Mutating a minibinder against the Tyr recombinase domain of XerC

Target, the Tyr recombinase domain of tyrosine recombinase XerC from Mycobacterium sp.: TLPAVLRQDQARDALDAANSGAQQGDPLALRDRLIVEMLYATGIRVSELCGLDIDDVDTSRRLLRVLGKGDKQRTVPFGEPAEQALRAWLTSGRPALATAESGPALLLGARGRRLDPRQARTVVHETVGAVAGAPDIGPHGLRHSAATHLLEGGADLRIVQELLGHSTLATTQLYTHVTVARLRAVHD

Starting binder, 69 residues: MTLEERLEKANEFLKEFYKVYNKYESKFSDEQLDLAENLGDLRFLLILNGFEVDIEDIPEIFKEIAESR

Here is the predicted structure of the unmutated complex.
């Protein structure tokens, strides 16, 4: 049966394909490379990615300030590949798409407004879809792939819990039979 | 249970989860997707912590999310 998440080599192939597509400097290709690189590097939600402002990213320290549910902030590190994608986007991509209506948004749609999460989902599906044998996944599947790869590399489970934004699950054994009402309570 | 065994169980869960999720992804609002993704995250983490998780109710939960607007 097909795997539910990307293997590490498939993730590398998807990222390599996005990087190759961005080599000519097309602004949307630079954006799309950053989308996939940052989602994989940090495991953040697509809505969190699209909500980032320029000031939320510290390129030199490789830190991302993420505002989650309930106005809860967390700081998430990212590595050199995501930094390289970020610098290329900020230098050559964003300036070409930015308009008066862009405001402080880090990522932009083709018209220069804040990137819509639906478009980011499409980008991920298309990027992964170009990799032979890869499952059809979007940003959430990429996030679970990153979590799996961290565990395979020896990361402590607590790190994965923090990545996914659920640092205190000790009392959540009852979620084995969860209702929509309980999902909303945990979500909020 | 070993970490490897728990990862295998988590992968089996994710396979069924994404089968249903992909049917709804284009139809759901951002709020509905956030709720569905929270289900995926919580159950994935429960399995990794060694808990048994119900897989058979996934289609019904997605129907309830679709109706909850």

The binder meets the target mainly through its first two helices. At the centre of the site are the target's His140 and His144, with the basic Arg45 and Arg143. One flank offers the hydrophobic Leu151, Leu157 and Leu164, and the other the polar Arg118, Arg121 and His125. Binder helix 1 also reaches the target's N-terminal loop at Ala4.

All structures here, and all verdicts on whether binding improves, declines or holds, are computed rather than measured. Each mutant is made from and compared with the incumbent, the best design so far.

1. p.Phe28Trp/p.Asp41Met ranks far worse than the starting design, which remains the incumbent. In that design, the backbone of binder loop residue Phe28 hydrogen-bonds to target Arg118. Asp41, on helix 2, forms salt bridges with target Arg45 and Arg143 and hydrogen bonds with His140 and His144. The mutant cannot be placed reliably on the target. Uncharged methionine could not sustain that network, a plausible cause, though the bulkier tryptophan may contribute.

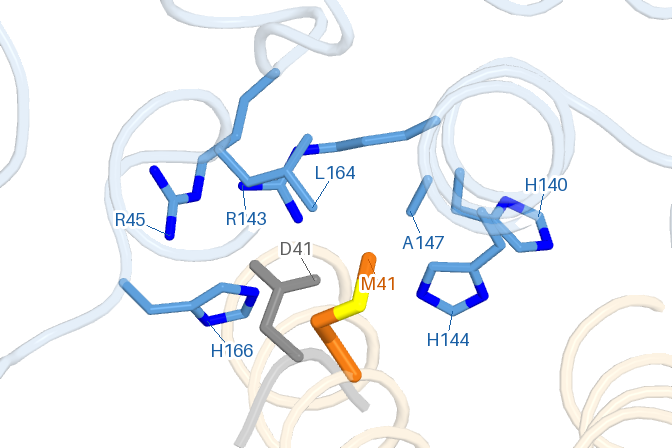
The p.Asp41Met site, with the old side chain in gray, the new one in orange and target residues, including Arg45, His140, Arg143 and His144, in blue. These views use one predicted model apiece and draw its polar contacts as dashes; the discussion ignores those that don't recur across predictions.

2. p.Leu45Ser is predicted to bind far worse and is dropped. Leu45, on binder helix 2, rests against target Gln161, Leu164 and His166, whereas serine only grazes His166 and Ala170. A small polar side chain probably leaves this surface poorly covered, and a new salt bridge from binder Asp30 to target Arg118 does not compensate.

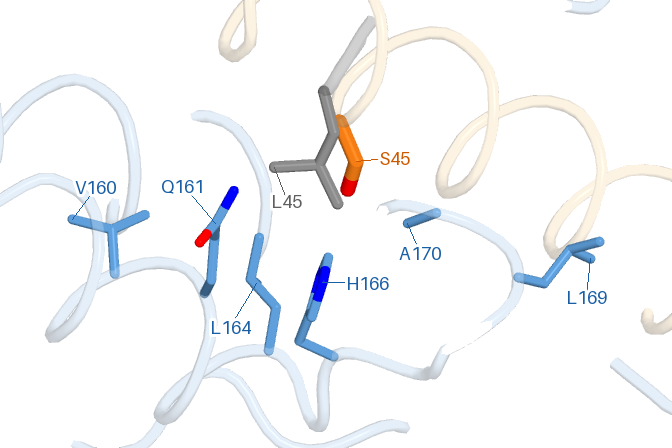
Binder mutation p.Leu45Ser beside target Gln161, Leu164, His166 and Ala170.

3. p.Leu35Val ranks better and becomes the incumbent. The helix 2 leucine lies against target Leu183, Arg184 and His187, while valine makes no lasting contact in this model. Lost packing does not itself explain a gain. Possibly the shorter side chain lets the target's C-terminal helix settle more comfortably.

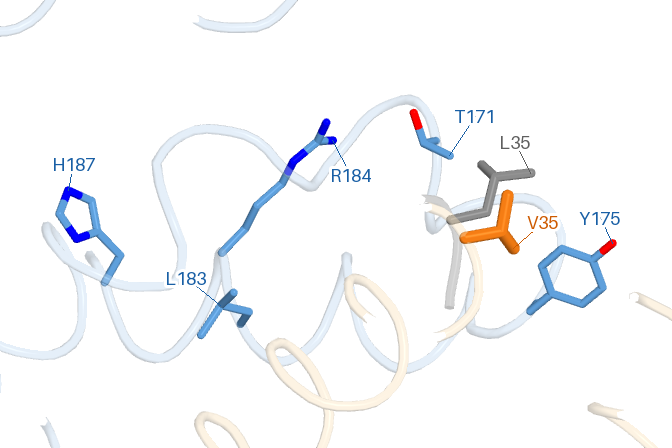
Binder mutation p.Leu35Val with target Leu183, Arg184 and His187.

4. p.Asn11Met/p.Ser26Leu ranks far worse, so the incumbent stands. Both positions are on binder helix 1, where Asn11 hydrogen-bonds to the backbone of target Ala4 and Ser26 just brushes target Arg118. No dependable complex emerges for the mutant. Methionine lacks the amide that pairs with backbone, which may matter, but the two mutations cannot be separated here.

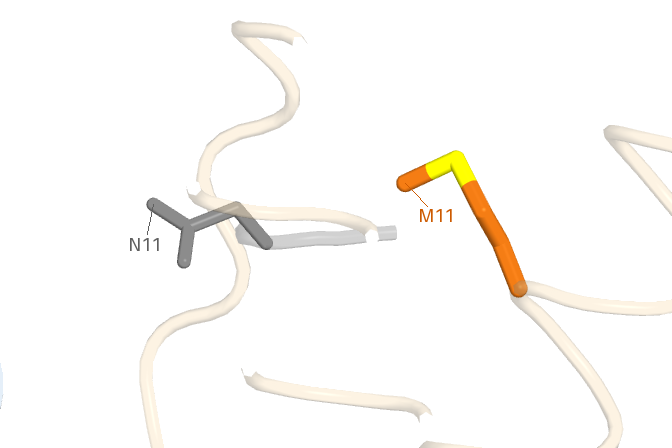
Binder mutation p.Asn11Met, with the old binder laid onto the new pose and no target residue near enough to draw.

5. p.Glu37Arg/p.Leu48Tyr is predicted to bind far worse and is discarded. On binder helix 2, Glu37 forms a salt bridge with target Arg121 and meets His140 through packing and a backbone hydrogen bond. Binder Leu48 nestles against target Leu151 and Leu157. The mutant's placement is too uncertain to read contacts from. Arginine would face a like charge and tyrosine may crowd the leucine patch, so either could be responsible.

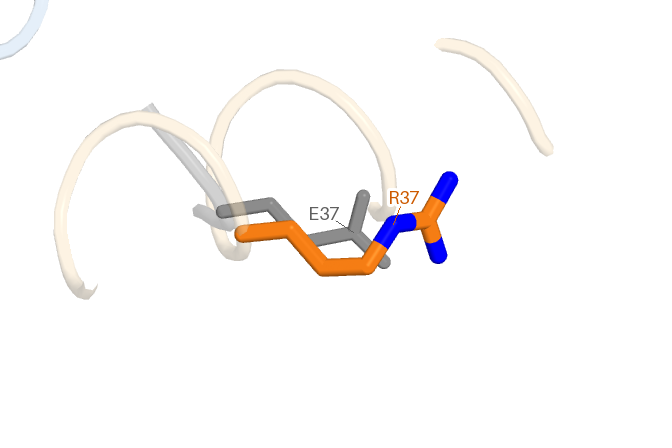
Binder mutation p.Glu37Arg, with the old binder superposed on the new pose and no target residue within drawing range.

6. p.Tyr18His/p.Asp30Leu ranks worse and is not kept. Tyr18, on binder helix 1, packs against target His140 and Gly141 and hydrogen-bonds to both and to His144. Histidine keeps the His144 bond, bonds to the backbone of target Ala4 and lies against Ile137 and Gly141. On helix 2, Leu30 replaces an aspartate close to target Asp116 and touches Pro117. The binder shifts, and its Asn11 and Tyr21 lose hydrogen bonds to target Ala4 and Arg121. Either mutation could drive this.

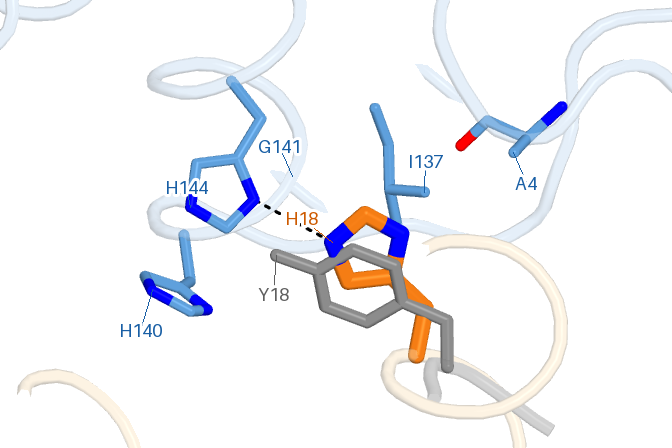
Binder mutation p.Tyr18His among target Ala4, Ile137, His140, Gly141 and His144.

7. With p.Asn11Tyr/p.Ser26Glu, the design is predicted to bind worse, and the incumbent stays. Binder Tyr11 gives up the bond to the target's Ala4 backbone for packing against Val5 and Thr148 and a hydrogen bond to Glu152. Binder Glu26, like serine, hardly reaches target Arg118. As in mutant 4, losing asparagine may be the cost, but position 26 again changes alongside it.

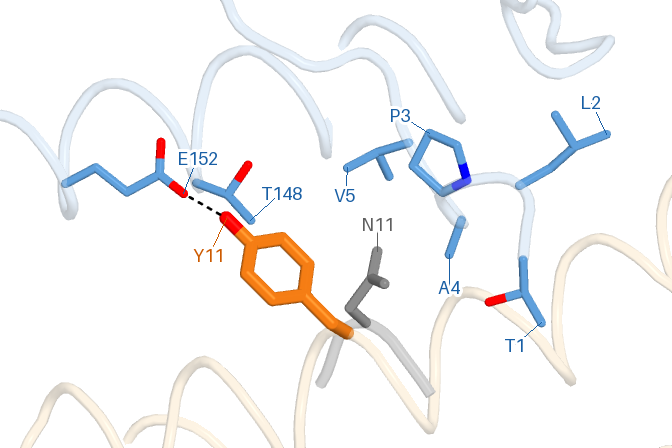
Binder mutation p.Asn11Tyr near target Ala4, Val5, Thr148 and Glu152.

8. p.Asp30Leu alone ranks worse and is set aside. Trading a like-charge approach to target Asp116 for packing against Pro117 looks favorable locally. However, the binder moves, its Asn11 loses the bond to target Ala4, and its Tyr18 loses those to His140. Aspartate may suit this flank because target Arg118 and Arg121 are also close. This mutation could account for the decline in mutant 6.

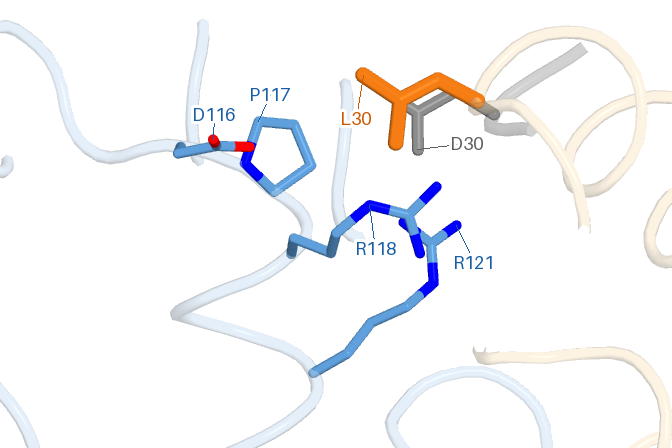
Binder mutation p.Asp30Leu with target Asp116, Pro117, Arg118 and Arg121.

9. p.Leu39Val ranks about the same, leaving the incumbent in place. Leu39, on binder helix 2, has no stable partner in the incumbent, while valine touches target Thr176. Binder Tyr18 exchanges its hydrogen bonds to target His140 for packing against Ala4 and His144, which suggests that those bonds are replaceable.

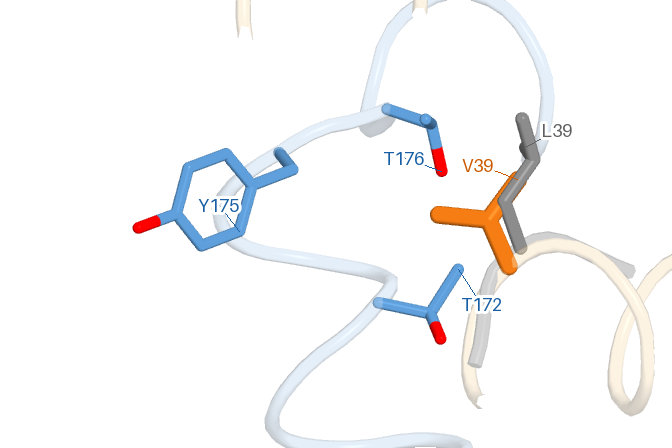
Binder mutation p.Leu39Val beside target Thr172, Tyr175 and Thr176.

10. p.Glu25Gln is predicted to bind worse and is rejected. Glutamine preserves this helix 1 position's packing and hydrogen bond with target His125. It loses the salt bridge to target Arg121 and a backbone hydrogen bond to Arg118, and the binder changes position. Since the two side chains are nearly the same shape, negative charge is probably what this basic flank favors.

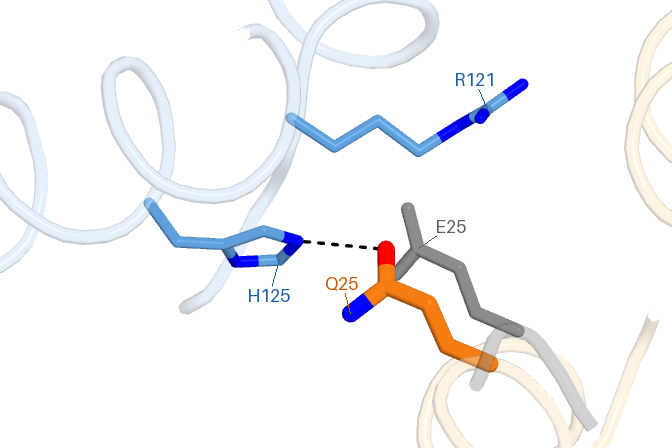
Binder mutation p.Glu25Gln with target Arg121 and His125.

11. p.Leu39Ile leaves predicted binding essentially unchanged and is not adopted. Isoleucine packs against target Val178 and Leu183, where the incumbent's leucine has no steady contact. Elsewhere, binder Arg43 gains bonds to the target backbone at Tyr175 and Thr176, while binder Phe17 leaves target His140. Together with mutant 9, this suggests that position 39 tolerates various aliphatic shapes.

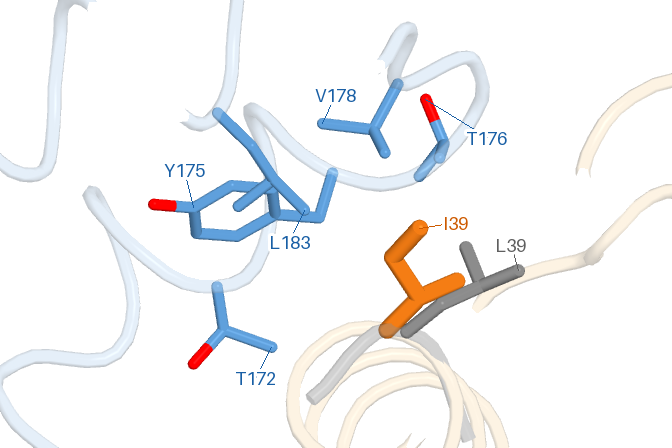
Binder mutation p.Leu39Ile near target Tyr175, Thr176, Val178 and Leu183.

12. p.Phe51Lys/p.Glu56Asp ranks better, and both mutations join Val35 in the incumbent. Both sit at binder loop positions. Phe51 only skims target Val186, and neither Lys51 nor either acid at position 56 holds a target contact. Binder Asn11 gains packing against target Pro3, and binder Asp30 is no longer close to target Asp116. Direct contacts do not explain the gain. Replacing a little-used aromatic with a polar residue may help, but neither mutation is isolated.

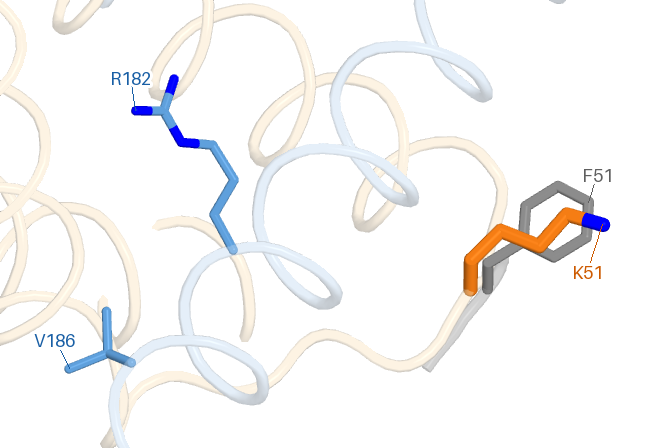
Binder mutation p.Phe51Lys with target Arg182 and Val186.

13. p.Lys15Ala is predicted to bind slightly better and is carried forward. The helix 1 lysine bonds to the backbone of target Leu2 and packs against Ala4, which alanine scarcely reaches. Binder Leu3 picks up target Leu151, while binder Asp30 again approaches target Asp116. A small side chain may ease the fit beside the N-terminal loop, though the contacts give no clear reason.

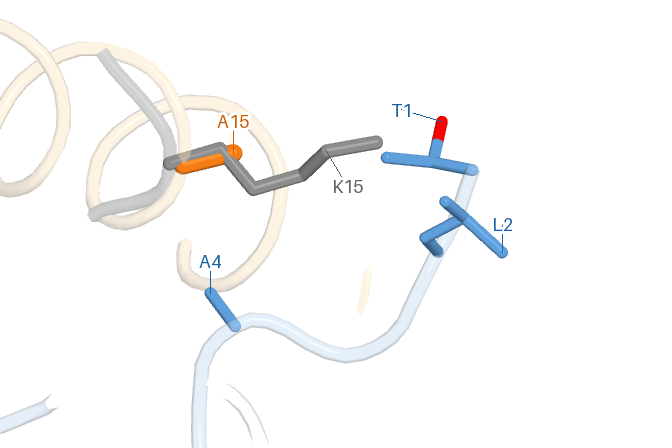
Binder mutation p.Lys15Ala beside target Thr1, Leu2 and Ala4.

14. p.Tyr18His/p.Lys51Glu ranks worse, and the incumbent holds. Binder His18 retains tyrosine's contacts with target Ala4, Gly141 and His144 but packs against His140 in place of Ile137. Binder Glu51 gains a salt bridge to target Arg182. The pose moves, and binder Asn11 loses its bond to the target's Ala4 backbone. The smaller ring may seat helix 1 differently, although this pair alone cannot show that.

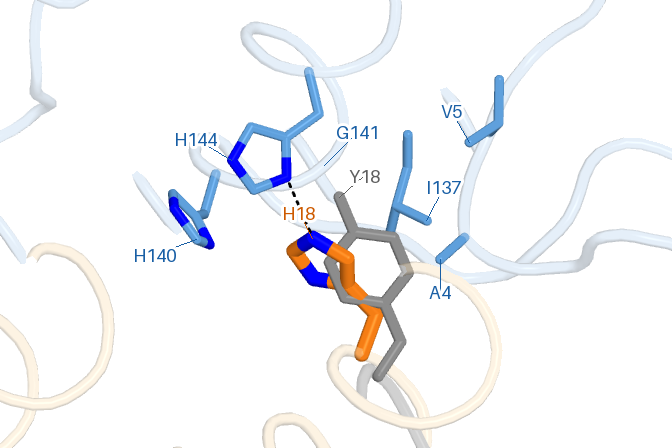
Binder mutation p.Tyr18His with target Ala4, Val5, Ile137, His140, Gly141 and His144.

15. p.Lys51Glu by itself ranks about level with the incumbent, so lysine stays. Glutamate hydrogen-bonds to target Gln173, where lysine has no regular partner, while binder Tyr21 and Asn38 lose bonds to target Arg121 and Arg45. Either charge appears acceptable at this loop position, which points to His18 as the likely liability in mutant 14.

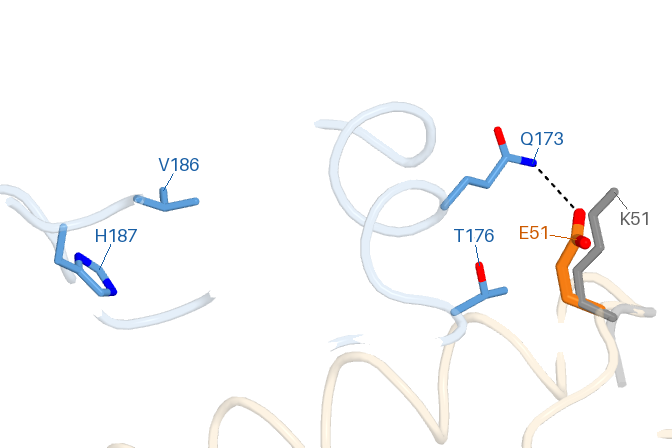
Binder mutation p.Lys51Glu near target Gln173, Thr176, Val186 and His187.

The best design overall is mutant 13, which carries p.Lys15Ala/p.Leu35Val/p.Phe51Lys/p.Glu56Asp. It ranks far better than the start, and its interface is predicted with confidence.

Final binder: MTLEERLEKANEFLAEFYKVYNKYESKFSDEQLDVAENLGDLRFLLILNGKEVDIDDIPEIFKEIAESR

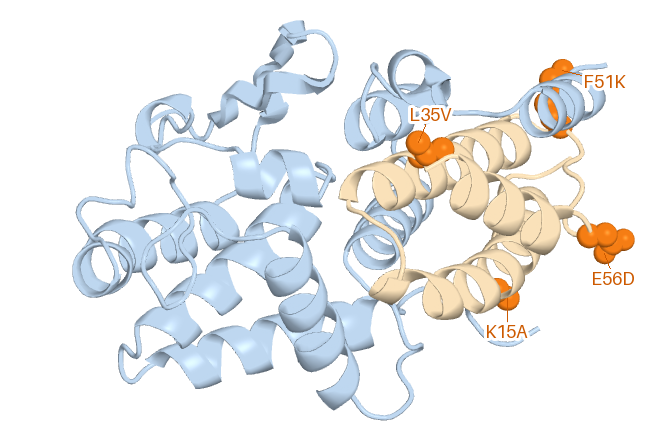
The final complex, with the target in pale blue, the binder in pale orange and side chains that differ from the start as orange spheres.

Against this target, the predictions favor acidic side chains facing the basic centre and flank. Binder Asp41 pairs with target Arg45 and Arg143, binder Glu37 pairs with target Arg121, and binder Glu25 sits at target His125. Of these, only Glu25 is tested alone. The hydrophobic flank calls for substantial nonpolar residues: binder Phe44, Leu45 and Leu48 cover target Ala147, Leu151, Leu157 and Leu164. On helix 1, the models prefer tyrosine at 18, bonded to target His144, and probably asparagine at 11, bonded to the target's N-terminal backbone.

Around this core, the predictions favor smaller residues at binder positions 35 and, slightly, 15. They accept leucine, valine or isoleucine at 39 and either charge at 51. They argue against serine at 45, neutralizing Glu25, leucine at 30 and probably histidine at 18, and they give no reason to pursue extra peripheral contacts for their own sake.